# Designing a minibinder for a molybdopterin synthase subunit

How can a small helical protein cover exposed hydrophobic side chains while also satisfying the acidic and basic groups beside them? This site on the molybdopterin synthase catalytic subunit from Gemmatimonadota poses that problem. All structures and binding changes here are computed, and none has been checked by experiment.

Target sequence: MSVRTAIVRRAIDVSALLSEVGDTANGATVIFLGHVREMNDGRTVSGIEYSAYGEMAERELAAIASECAAHFGVAHLVAEHRLGALELGDVSIAIAVAHPHRAEAYEASRFVIEEVKRRLPIWKREGYVDGTSDWVNAAGIAHEQRAEERQ

Starting binder, 71 residues: DKEKDRFMIEVIQFLQEIKEEYPAVSGDKLYEVYKKILKLKEELSVEEFIEEAKKLMKEFKKEAEKIEAKQ

Predicted structure:
Amino acid sequence: MSVRTAIVRRAIDVSALLSEVGDTANGATVIFLGHVREMNDGRTVSGIEYSAYGEMAERELAAIASECAAHFGVAHLVAEHRLGALELGDVSIAIAVAHPHRAEAYEASRFVIEEVKRRLPIWKREGYVDGTSDWVNAAGIAHEQRAEERQ
Amino acid sequence: DKEKDRFMIEVIQFLQEIKEEYPAVSGDKLYEVYKKILKLKEELSVEEFIEEAKKLMKEFKKEAEKIEAKQ
């Protein structure tokens, strides 16, 4: 059983992550990829910058992964979150889980992404083609969104 | 939880400001505070969470000032 996490400023090599968990796993492998997606509310998004309190983000991601491994008994878990300037379609987070059984692999993958969204101190800033930018909370709170519009 | 998550943006910004203004404060102390606030978020109602988190942040800022003054 092994767990590896990292906060990186390089592109996430998804094929490398799959090879890493595949070499140690039997049964099932589940991968989750979070992508930078286009937002189209009257302004064209030119890119996204992810920011974090780096040491805190690293420690929290490691804690989430360790909790997951202890609870579900994963054979191998690898998670990377990318910081810095990303373009539309780039992978911002990748979570690879290998487990003897597929049900636990799915549950473990979901546990990690849900805890990351709740606990990781990471923000994103959307850049627009007119040269302006707005902050958007990576934990799911949209910039400029009013509560009544969501309910 | 949406209101709690929104307040967490303020918490993280506060911790970044503390680190920038008071570099003598260790990363361990900043993480300790973050985890305490996360625990409050899980355990308390929205109103109680915001009240207690603000108290903790205010107390921590005073501690950060004392740590920096001892440099």

Initially, binder helix 1 lies against target Y53, M56, P121, W123 and N137. Helix 2 shares part of that surface and reaches the target's charged R59, E60, R118 and R119. Mutations are always in the binder, and each variant is compared with the reference, the best design so far.

## Helix 2 and the charged patch

What does L30Y+K35P do in helix 2? Computed binding goes down. Binder L30 rested on target Y53 and K35 formed a salt bridge with target E60, but the variant cannot be placed reliably. Proline may disturb the helix, though its effect cannot be separated from the tyrosine's.

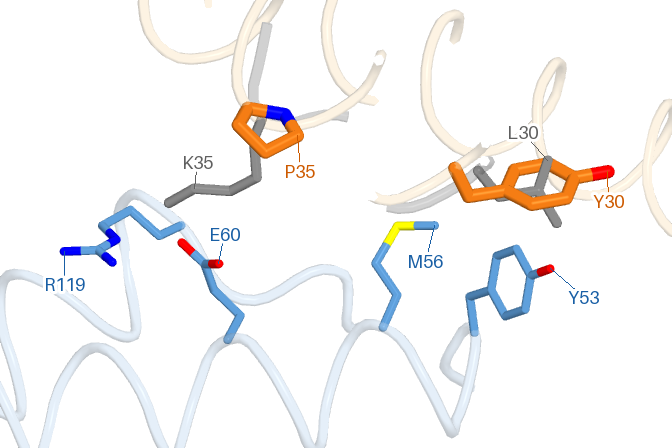
L30Y+K35P laid onto the earlier pose, with old side chains gray, new ones orange, and target Y53, M56, E60 and R119 blue. The close-ups each come from a single predicted structure, whose polar contacts are dashed; some don't hold up in repeat predictions, and the text doesn't count them.

How does D28Q+Y31F fare? It is predicted to be deleterious, and no dependable pose emerges. Glutamine lacks the charge that paired binder D28 with target R59. Phenylalanine keeps the ring that covered target M56 and R59, but lacks the hydroxyl for hydrogen bonding to target E60. Either loss could matter.

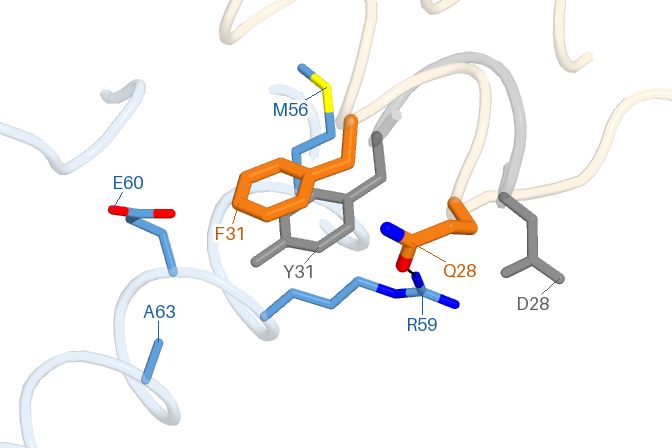
D28Q+Y31F beside target M56, R59, E60 and A63.

What about K35Q alone? It is predicted to be neutral and is not kept. The salt bridge to target E60 becomes a hydrogen bond, a positive charge near target R119 disappears, and binder E42 gains packing against target R118. Lost attraction and relieved repulsion may roughly cancel.

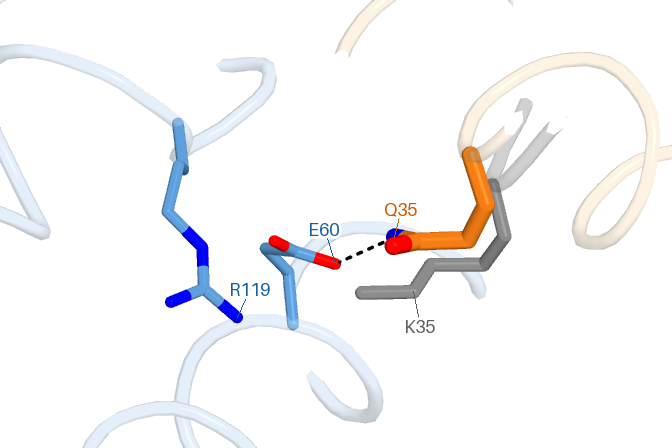
K35Q with target E60 and R119.

What happens with L15M+Y31F+Y34R, spanning both helices? The variant underperforms in silico, and its placement is uncertain. All three original residues touched target M56, and binder Y34 also met target P121 and hydrogen bonded to the target's R119 backbone. Arginine may suit that partly hydrophobic spot poorly, but it is not tested alone.

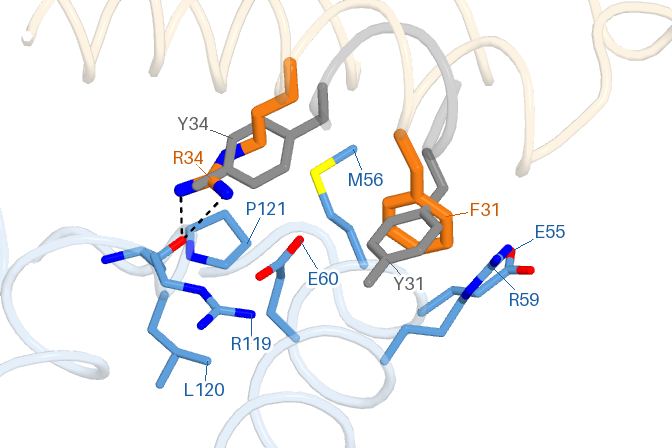
Y34R and Y31F among target M56, R59, E60, R119 and P121.

How does the model respond to Q13S+Y31Q? Predicted binding is reduced, with no trustworthy pose. Binder Q13, in helix 1, had no lasting contact, so suspicion falls on losing the ring that covered target M56 and R59.

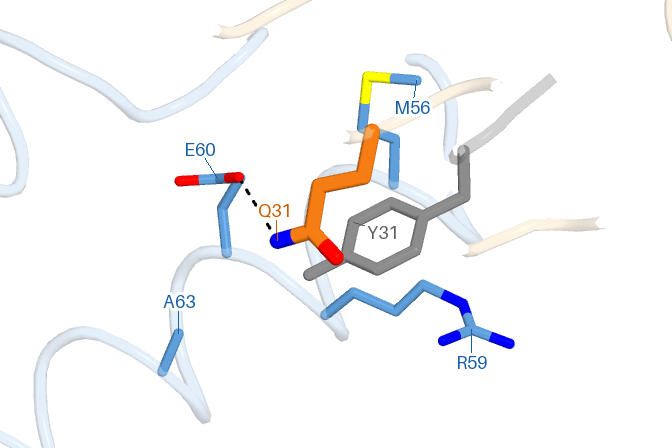
Y31Q near target M56, R59, E60 and A63.

And Q13S+D28P? This pair is less likely to bind, by the model, which finds no convincing arrangement. Proline cannot replace the salt bridge from binder D28 to target R59, a plausible but unisolated cause. The starting design remains the reference.

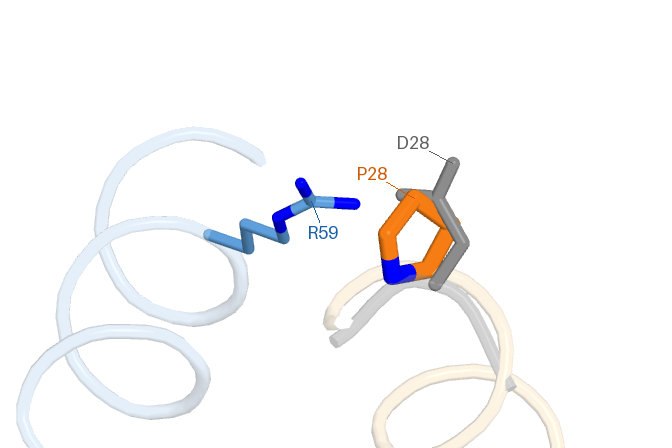
D28P and target R59.

## Around the target's Y53, E60 and W123

What comes of Q16M+G27F, one mutation in each helix? Computed binding goes up, and this becomes the reference. The pose shifts, with binder M16 lying against target Y53 as glutamine did. Where glycine only grazed target E55 and R59, F27 covers both, plus target M56. The ring probably fills vacant space, although methionine may contribute too.

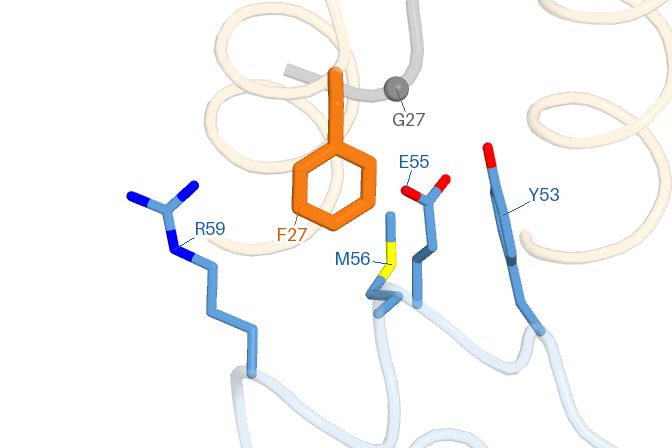
G27F with target Y53, E55, M56 and R59.

Does K35Q behave differently on this reference? Predicted binding is again essentially unchanged, so lysine stays. The same exchange of a salt bridge for a hydrogen bond occurs at target E60.

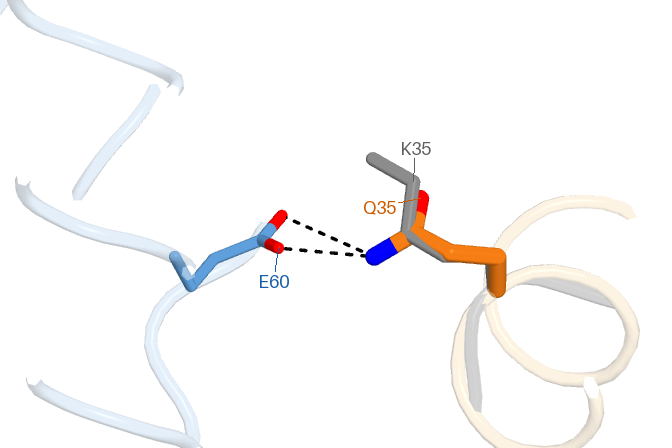
K35Q beside target E60, with the old binder laid onto the new pose.

What does Q13F do in helix 1? It is predicted to be beneficial and is carried forward. Glutamine had no steady partner, whereas phenylalanine settles against target W123. This single mutation earns the credit, probably by burying aromatic surface.

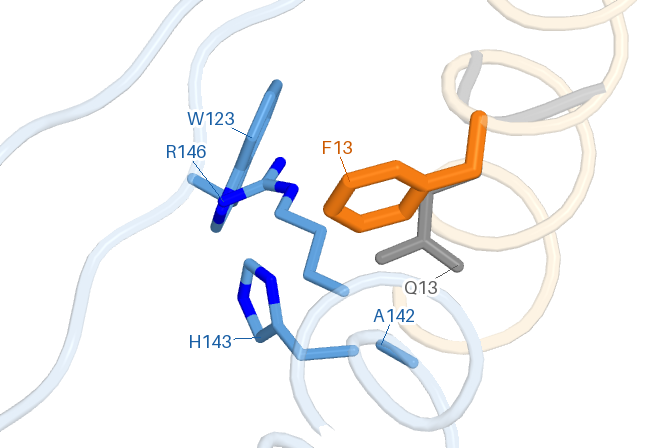
Q13F near target W123, H143 and R146, with the old binder laid onto the new pose.

How does I9L+Y31R compare? Computed binding goes down sharply. In the reference, binder I9 now touches target W123, while Y31 lies across target M56, R59 and E60, hydrogen bonding to the last. The variant has no reliable pose. Arginine might crowd positive charge near binder K35 and the target's arginines.

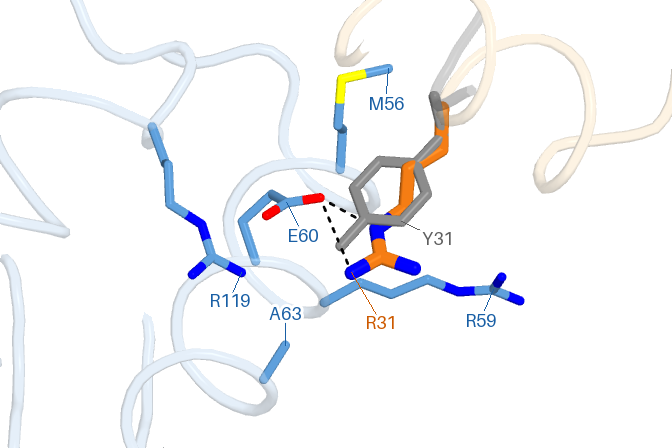
Y31R among target M56, R59, E60 and R119.

What follows from F13Y+L30W? The pair is predicted to be strongly deleterious, leaving the complex ill defined. Binder F13 lay against target W123, and L30 only skimmed target Y53 and M56. The added hydroxyl may be costly to bury, or tryptophan may be too bulky.

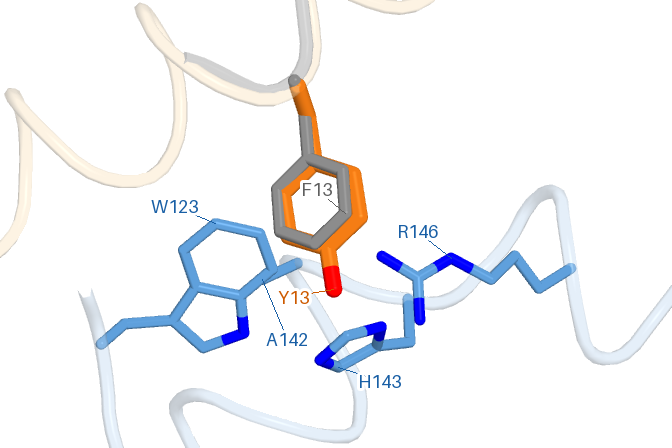
F13Y laid onto the earlier pose, near target W123, H143 and R146.

And F13D+Y31I? Predicted binding is greatly reduced, without a credible pose, so the Q13F design remains the reference. Both rings are gone, one from target W123 and one from target M56, R59 and E60. Aspartate is probably a poor partner for tryptophan, and isoleucine offers the target's glutamate no hydrogen bond.

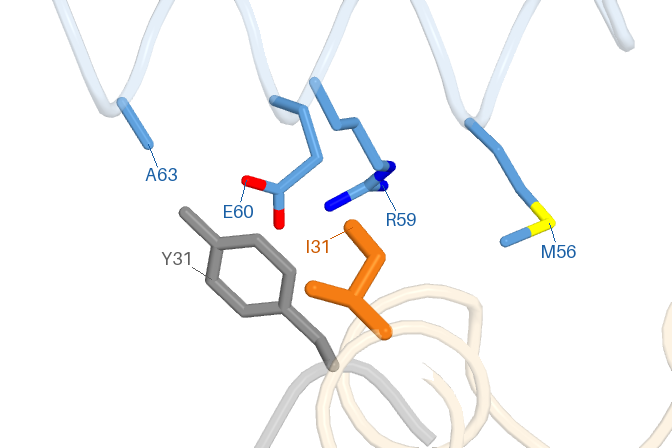
Y31I beside target M56, R59, E60 and A63.

## The center and margins of the interface

What is the effect of K19A+K35Q, one in each helix? The variant outperforms the reference in silico and replaces it. Binder position 19 only brushes target Y53, before and after. Q35 trades the salt bridge with target E60 for a hydrogen bond and removes a charge near target R119, while binder M16 gains contact with target W123. K35Q alone was neutral in earlier backgrounds, so K19A or the combination may be responsible.

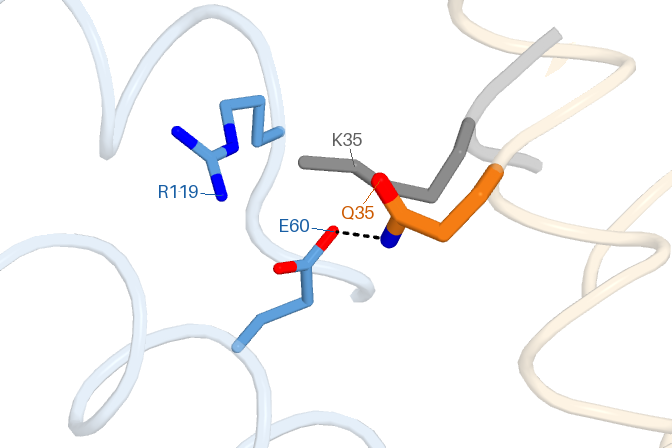
K35Q shown with target E60 and R119.

How does R6K+Y31R fare here? Predicted binding is improved, and both mutations are kept. In helix 1, binder position 6 loses faint contacts with target N137 and I141, and M16 leaves target W123. R31 still covers target M56 and R59 and forms a salt bridge with target E60, despite the like charges of target R59 and R119 nearby. Removing binder K35 may have made this arginine tolerable, but other residues also differ from its earlier test.

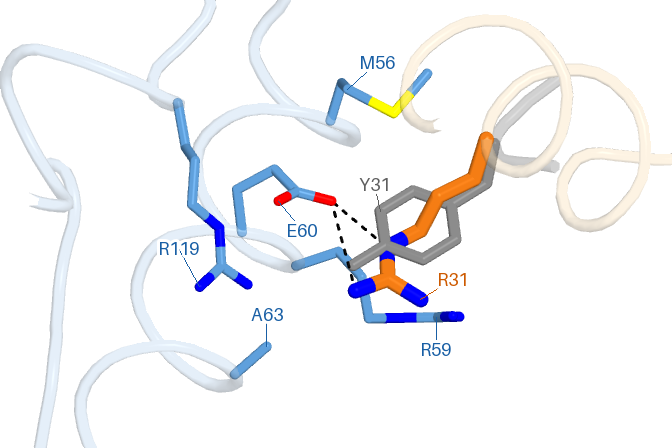
Y31R surrounded by target M56, R59, E60 and R119.

What does F7Q+L15T do in helix 1? The variant is much less likely to bind, by the model. Binder position 7 has no stable contact either way, and T15 meets target Y53 as leucine did, but binder I9 loses target W123. These contacts hardly explain so large a drop; the two polar residues may unsettle the binder's own packing.

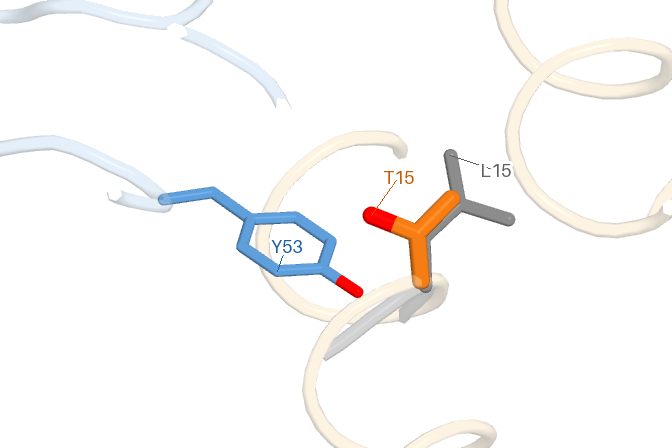
L15T beside target Y53, with the old binder laid onto the new pose.

What about I12T, in the same helix? It is predicted to be deleterious and is discarded. Threonine still touches target P121 and W123, and binder K6 and M16 even gain contacts with target I141 and W123, respectively. A smaller, polar side chain probably covers the proline and tryptophan rings less well.

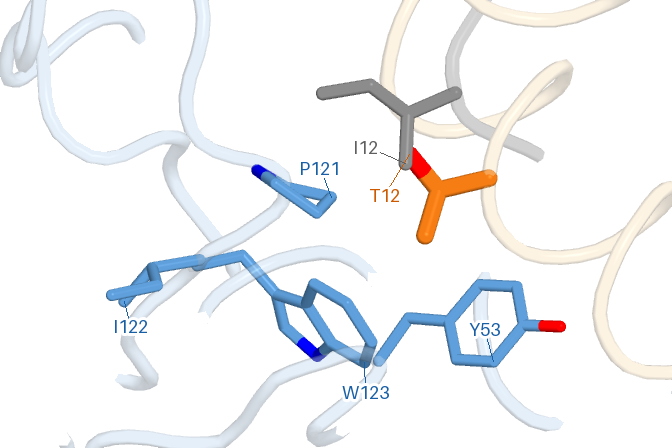
I12T with target Y53, P121, I122 and W123.

What results from I9L+K29E+L30I, across both helices? Computed binding goes up, and the variant becomes the reference. Binder L9 keeps isoleucine's contact with target W123, and position 29 still has no steady partner. I30 sits against target Y53, which leucine only grazed. That closer fit may help, but no mutation is isolated.

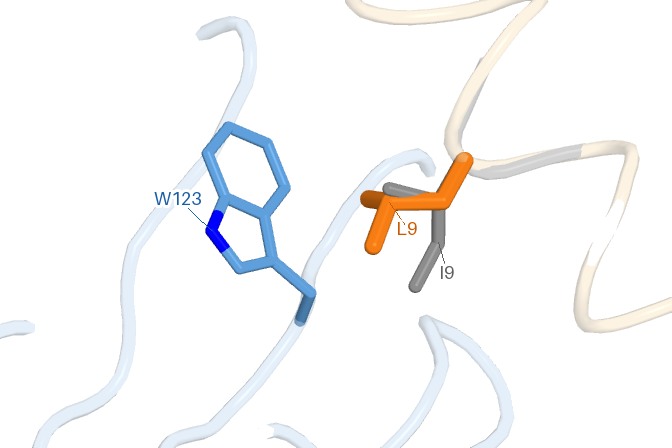
I9L beside target W123, with the old binder laid onto the new pose.

## The whole interface

This last variant is the best overall and far outperforms the start in silico, with a confidently modelled interface. It carries R6K+I9L+Q13F+Q16M+K19A+G27F+K29E+L30I+Y31R+K35Q.

Final sequence: DKEKDKFMLEVIFFLMEIAEEYPAVSFDEIREVYQKILKLKEELSVEEFIEEAKKLMKEFKKEAEKIEAKQ

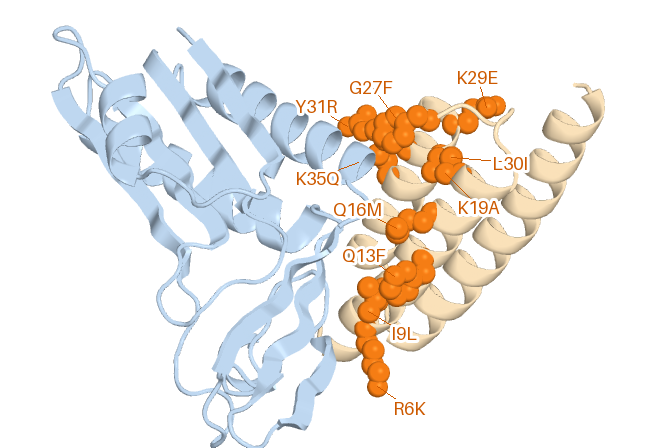
The final complex, with the target pale blue, the binder pale orange, and side chains that differ from the start as orange spheres.

The predictions favor hydrophobic cover for target Y53, P121 and W123: aliphatic side chains at binder positions 9, 12 and 30, phenylalanine at 13 and methionine at 16. Around target M56 they favor the rings of binder F27 and Y34, the latter also hydrogen bonding to the target's backbone.

At the charged patch, the favored design pairs binder D28 with target R59 and binder E42 with target R118, and rests binder L38 on target R119. Position 31 appears to need both packing and a polar group for target E60, supplied by tyrosine or, in the later background with binder Q35, arginine.

The predictions argue against threonine at binder position 12. Less certainly, because the mutations came in groups, they disfavor polar groups at 7, 13 and 15, large aromatics at 30, arginine at 34, proline in helix 2, and positive charges at both 31 and 35.